# Side-chain swaps in a nanobody directed at an ACT domain-containing protein

The target was an ACT domain-containing protein, possibly represented here by a single domain. The binding site covered a β-sheet face, where hydrophobic side chains lay among arginines, along with an adjoining helix and loop.

Target sequence: MSAEDGKRRLFLLRAPDEPDALPRVLNVVALLQARIRRIEAEPVGDGLSIRLEIEDAGEDKAEALARRLEASPFVRRLAFGWQGGLSPAN

Starting nanobody (VHH) sequence: QVQLQESGGGLVQPGGSLRLSCAASGFTLSDFPISWVRQAPGEGREWVSTIMEDPYDTYYADSVKGRFTIARDNVKNTLYLLMDSLKSDDTAVYYCARTRKNSVLSFYWGQGTQVTVSS

A model of the two together, with the target as the first chain:
Amino acid sequence: MSAEDGKRRLFLLRAPDEPDALPRVLNVVALLQARIRRIEAEPVGDGLSIRLEIEDAGEDKAEALARRLEASPFVRRLAFGWQGGLSPAN
Amino acid sequence: QVQLQESGGGLVQPGGSLRLSCAASGFTLSDFPISWVRQAPGEGREWVSTIMEDPYDTYYADSVKGRFTIARDNVKNTLYLLMDSLKSDDTAVYYCARTRKNSVLSFYWGQGTQVTVSS
């Protein structure tokens, strides 16, 4: 399987629109040694919308990243998906 | 109890349009991010689009951007996917899913609706 086709985990975040919001998100990604394939951040309303795609390195890493992001006081909303490749958890 | 029910799929020619619906019960749609996901035969599930609690906060997979529109009707508690310029690669079963805030392992899924784009 090619690394680009269907081997990404998607995290959609809403954070405060403050200068340290994106660095804090990136710090969590770095702590879990997740490889970023795409990140986009834009102001939306009174917050910052972040689209984060990481290389899929297994369900355990994806779950750990999601749990760490959800525990962050700067993450107001989290949606999760995936692009191709893997069976859904259900 | 949380339930999601998709409808509106069908057979359409390339270049055609469809509107999918996802009726939600047991929760208020605007309180959660909601996604459309599709699965072609023999393939894994592919994320298509997400609408956040704020209805202007929408996201699309690159393969559908500019052609598909996600929308929500809070009065009917119903999610929509408006699909234009359909291609054969869009052939799949389409599901709506409530993305859980705190878990990558669990989703509430509907039964799916088949979209077939045949040339």

Residues were numbered sequentially along each chain, without an antibody numbering scheme. All structures and outcomes were computed predictions, and none was tested by experiment.

## Lys101Leu

Lys101Leu in CDR3 was predicted to make the binder neither tighter nor looser than the starting design, which remained the running best. The lysine had only grazed target Glu70 and Arg76, and leucine found no lasting partner, suggesting a peripheral position.

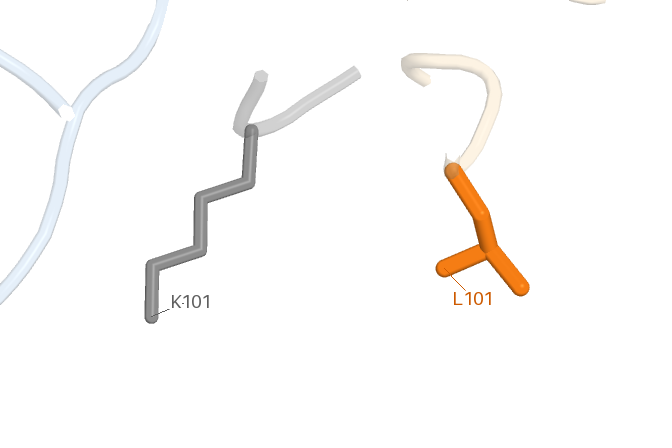
Lys101Leu, with the old side chain in gray overlaid on the new in orange; target residues, blue in other close-ups, were too distant to draw. Here and below, any dashes link polar atoms that lie close in one sampled model; only those that persist from model to model count as bonds in the text.

## Met52Phe and Ser106Met

The variant combining Met52Phe in CDR2 with Ser106Met in CDR3 was expected to bind less avidly than the running best. Binder Met52 had rested on target Ala79, while Ser106 had no consistent partner. The variant could not be placed reliably on the target, so contacts offered no explanation.

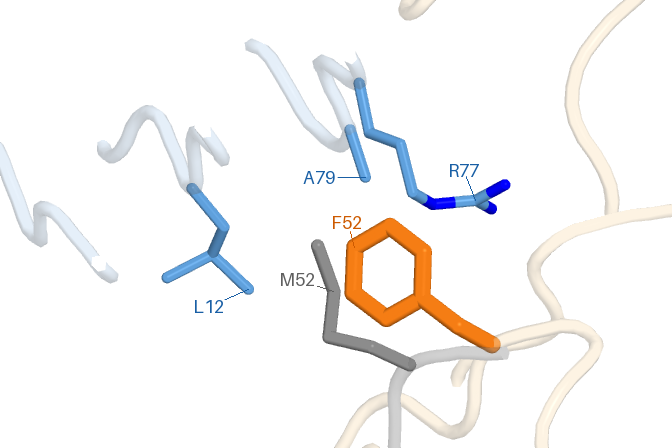
Met52Phe beside target Leu12, Arg77 and Ala79.

## Thr99Gln

After Thr99Gln in CDR3, the modelled interface was plausibly more stable, and this design became the running best. Threonine had packed against target Phe80. Glutamine kept that contact, reached Ala79 and hydrogen-bonded to the Phe80 backbone, probably because its longer side chain could carry an amide to the strand.

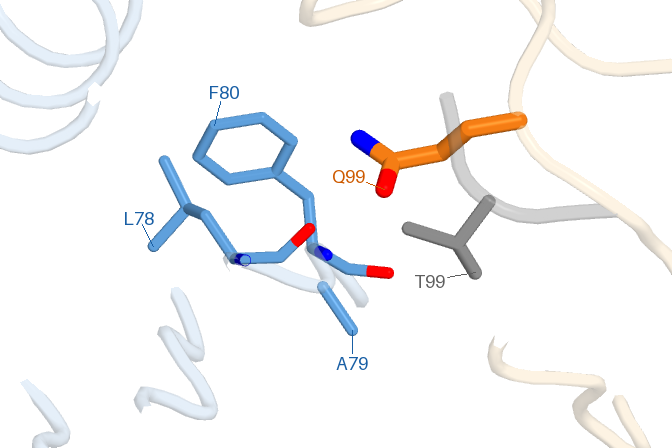
Thr99Gln beside target Leu78, Ala79 and Phe80.

## Pro33Trp

Pro33Trp in CDR1 was predicted to make the binder much looser than the running best. Proline had lain against target Arg77 and Ala79, and tryptophan additionally reached Leu12, Arg14 and Leu78. However, the pose shifted and CDR2 lost contacts with target Arg14, Ser49 and Arg51, suggesting that the indole was too bulky.

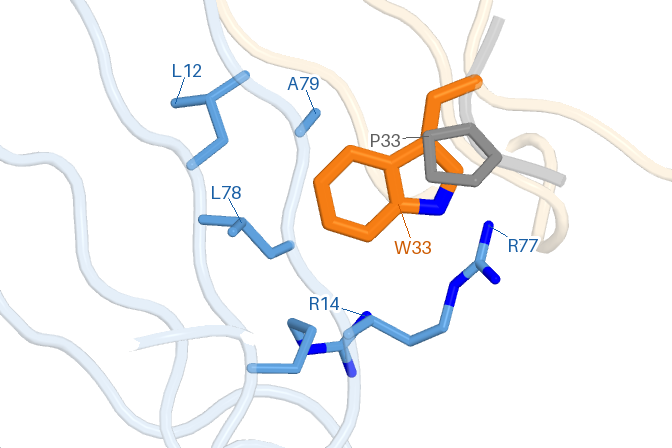
Pro33Trp with target Leu12, Arg14, Arg77, Leu78 and Ala79.

## Val104Pro and Leu105Ala

The variant with Val104Pro and Leu105Ala in CDR3 was predicted to bind less avidly than the running best. On the target, position 104 traded Glu63 for Arg67, and position 105 left Glu59 for a backbone hydrogen bond with Glu63. The binder shifted and lost polar contacts from CDR2 to target Arg14 and Ser49, which may have outweighed the local gains.

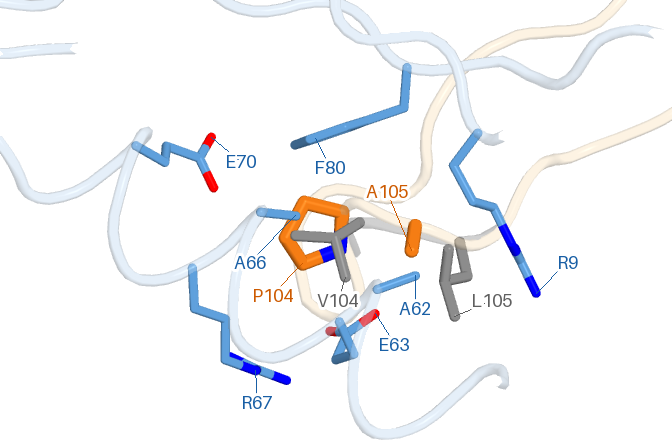
Val104Pro and Leu105Ala near target Glu63, Ala66, Arg67 and Phe80.

## Val104Ile

After Val104Ile, the modelled interface was plausibly as stable as before, and valine was kept. Both side chains touched target Ala66 and Phe80, but isoleucine met Arg67 and Glu70 in place of Glu63. Extra hydrophobic bulk apparently offered little along this charged helix.

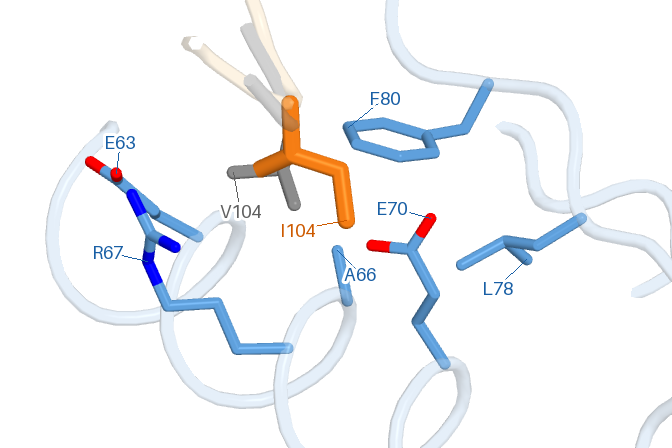
Val104Ile near target Glu63, Ala66, Arg67, Glu70 and Phe80.

## Met52Thr

Met52Thr was expected to give a looser binder than the running best. Methionine had leaned on target Leu12, whereas threonine met Leu78 in a shifted pose that cost neighbouring CDR2 contacts. A short, polar side chain probably filled this hydrophobic patch less well.

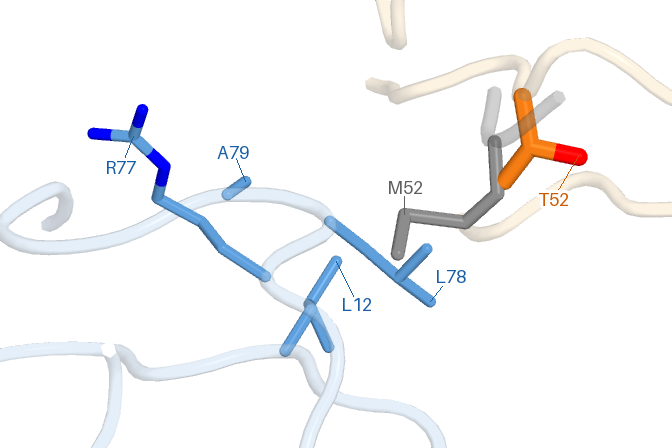
Met52Thr with target Leu12, Arg77, Leu78 and Ala79.

## Leu105Gly

The Leu105Gly variant was predicted to bind about as well as the running best, and was not carried forward. Leucine had packed against target Glu59, while glycine only brushed Glu59 and Phe80. In this background, the leucine seemed to contribute little.

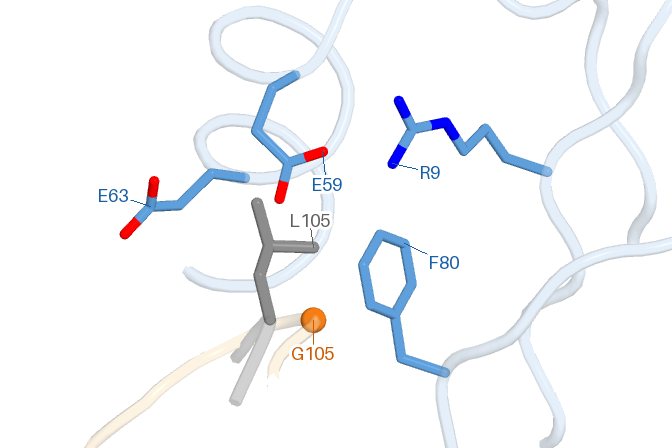
Leu105Gly near target Arg9, Glu59, Glu63 and Phe80.

## Phe107Met

After Phe107Met in CDR3, the computed interface was plausibly less stable than that of the running best. Phenylalanine had spanned target Phe80 and Trp82, but methionine retained only Trp82. A flat ring probably suited these aromatic residues better than a flexible chain.

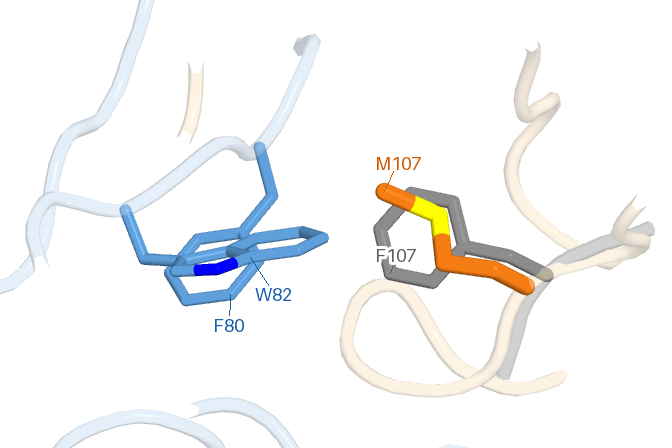
Phe107Met beside target Phe80 and Trp82.

## Glu53Asp and Asp57Val

Glu53Asp and Asp57Val in CDR2 were together predicted to make a tighter binder, which became the running best. Binder Asp53 preserved the salt bridge to target Arg77. Position 57 gave up its salt bridge to target Arg14 and hydrogen bond to Ser49, with valine packing against Arg14 and Val44. Binder Trp47 and Met52 also gained contacts on the sheet. Nonpolar packing may have outweighed the polar losses, although neither swap was tested alone.

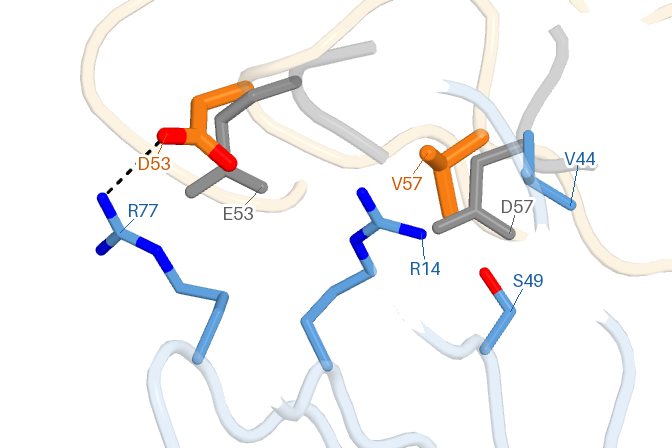
Glu53Asp and Asp57Val with target Arg14, Val44, Ser49 and Arg77.

## Tyr59Leu

The Tyr59Leu variant was expected to bind less avidly than the running best. This CDR2 tyrosine had covered target Leu12, Ser49 and Arg51 and hydrogen-bonded to the Leu13 backbone. Leucine kept only the Leu12 contact, presumably because it lacked both the broad ring and the hydroxyl.

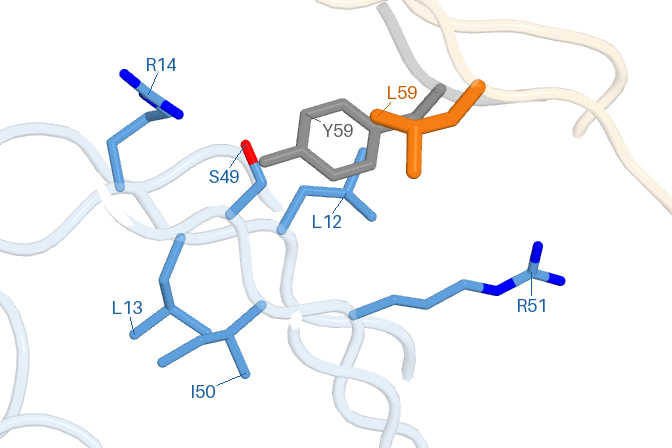
Tyr59Leu with target Leu12, Leu13, Ser49 and Arg51.

## Gln99Ile and Phe107Ile

After Gln99Ile and Phe107Ile, the modelled interface was plausibly less stable than that of the running best. Binder Ile99 still touched target Phe80 but had no amide to offer the strand. Binder Ile107 kept target Trp82 and lost Phe80, as methionine had. Either swap could have been responsible.

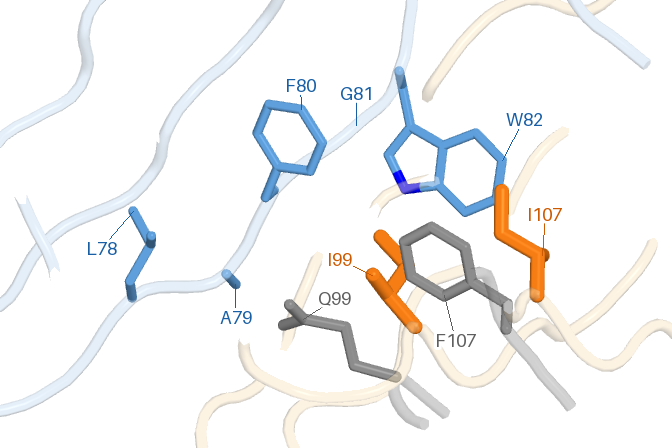
Gln99Ile and Phe107Ile along target Leu78 to Trp82.

## Val104Asn

Val104Asn was predicted to make the binder much tighter, and this design became the running best. Valine had packed against target Glu63, Ala66 and Phe80, yet asparagine merely skimmed Glu63, so local contacts did not explain the gain. Elsewhere, binder Arg45 gained a backbone hydrogen bond with target Ser87, and binder Met52 and Asp53 added packing against target Leu13 and Arg77, respectively. A polar residue here may have let the binder settle more favorably.

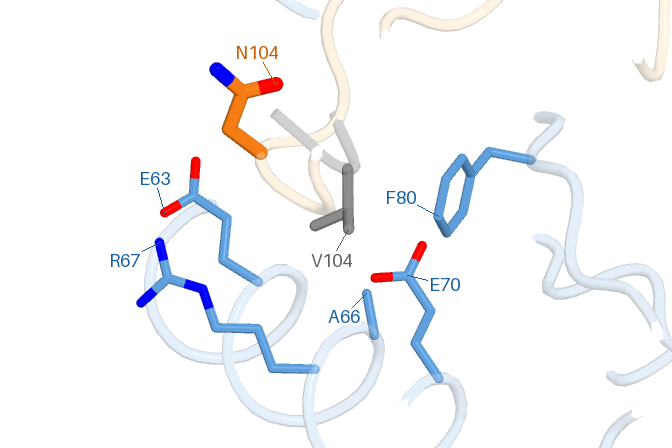
Val104Asn near target Glu63, Ala66, Arg67, Glu70 and Phe80.

## Tyr59Phe and Ser106Thr

The variant with Tyr59Phe and Ser106Thr was expected to bind less avidly than the running best. Phenylalanine maintained packing against target Leu12 and Arg51 but could not hydrogen-bond to the Leu13 backbone. Binder position 106 moved from target Asn90 to Ala89. Together with Tyr59Leu, this suggested a role for the hydroxyl, although the threonine may also have contributed.

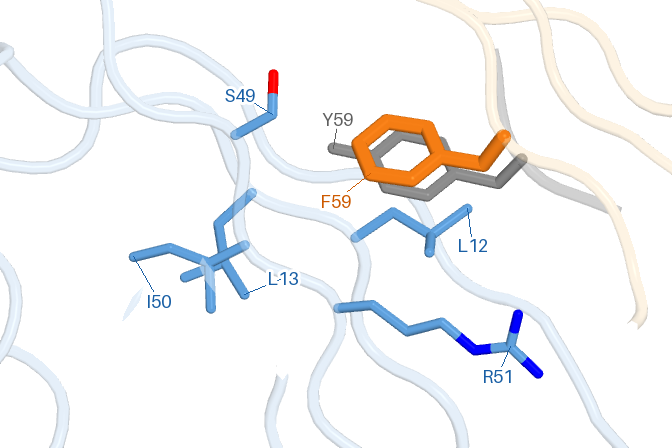
Tyr59Phe with target Leu12, Leu13, Ser49 and Arg51.

## Leu105Gly and Ser106Lys

After Leu105Gly and Ser106Lys, the computed interface was plausibly far less stable than that of the running best. Binder Leu105 had by now settled against target Ala62, Glu63 and Phe80, whereas glycine scarcely reached Phe80. Lysine lost the serine's contact with target Asn90. Because glycine had been tolerated earlier, the cost may have come from the lysine, from a greater role for leucine in this background, or from both.

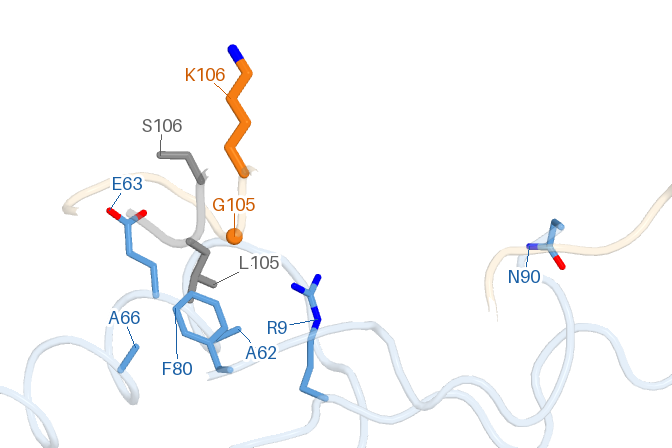
Leu105Gly and Ser106Lys near target Ala62, Glu63, Phe80 and Asn90.

## Asp53Glu and Asp54Lys

Asp53Glu and Asp54Lys in CDR2 were expected to give a much looser binder than the running best. Binder Glu53 kept the salt bridge to target Arg77, but Lys54 lost the aspartate's bridge to target Arg14 and found no stable partner. Some earlier designs had lost that bridge without a net penalty, so placing a positive charge near arginine may have mattered more, though the swaps were not separated.

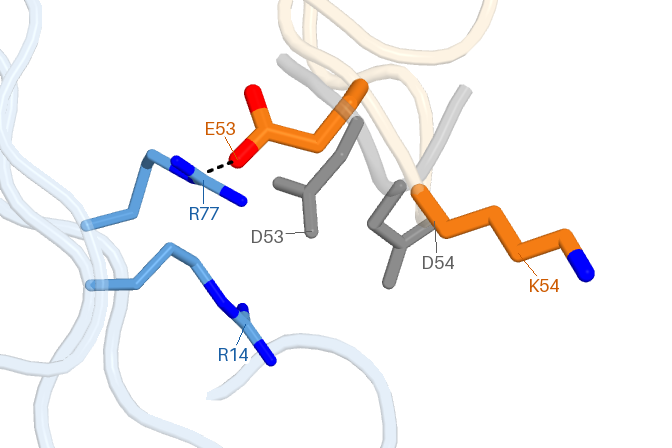
Asp53Glu and Asp54Lys with target Arg14 and Arg77.

## Leu105Ile and Phe107Met

The variant with Leu105Ile and Phe107Met was predicted to bind far less avidly than the running best. On the target, position 105 exchanged Phe80 for Glu59, and position 107 exchanged Trp82 for Phe80. Binder Asp62 also lost its hydrogen bonding to target Gln83. Phe107Met had already been unfavorable alone, and the branched isoleucine may have compounded the loss.

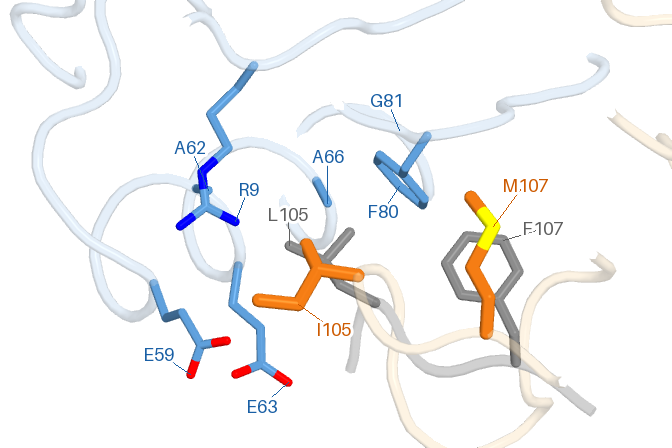
Leu105Ile and Phe107Met near target Glu59, Ala62, Glu63 and Phe80.

## The design carrying Glu53Asp, Asp57Val, Thr99Gln and Val104Asn

The best design overall combined these swaps. Its interface was modelled with confidence, and it was predicted to bind much more tightly than the starting nanobody.

Final sequence: QVQLQESGGGLVQPGGSLRLSCAASGFTLSDFPISWVRQAPGEGREWVSTIMDDPYVTYYADSVKGRFTIARDNVKNTLYLLMDSLKSDDTAVYYCARQRKNSNLSFYWGQGTQVTVSS

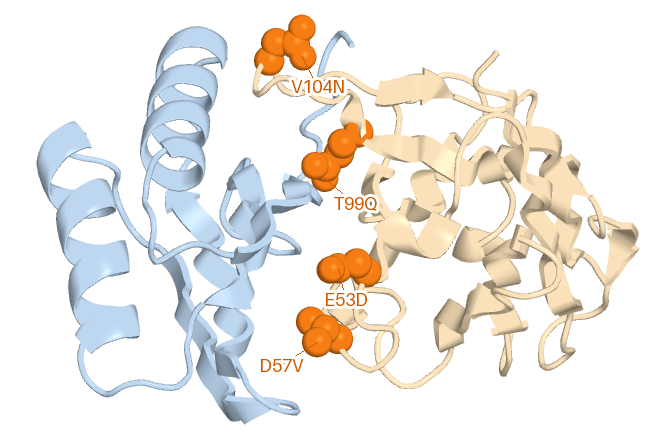
The final complex, with the target in pale blue, the binder in pale orange and the side chains that differ from the start as orange spheres.

The predictions favored a binder that covered the sheet with hydrophobic side chains while hydrogen-bonding to its backbone. Binder Trp47 lay across target Leu10, Leu12 and Trp82, though this framework residue was never varied. Around it, the preferred binder residues were a flexible methionine at 52, an aromatic ring at 107, and tyrosine at 59 and glutamine at 99 to reach the strand backbones. Acidic side chains at 53 and 54 complemented target Arg77 and Arg14, with valine at binder position 57 packing alongside. Near the helix, the models preferred asparagine at binder position 104, followed by the original leucine and serine.

The predictions disfavored a bulky tryptophan at binder position 33, a short polar residue at 52, and removal of the ring at 59 or 107. Less directly, paired swaps argued against losing the Tyr59 hydroxyl or introducing lysine at 54 or 106 opposite this arginine-rich target.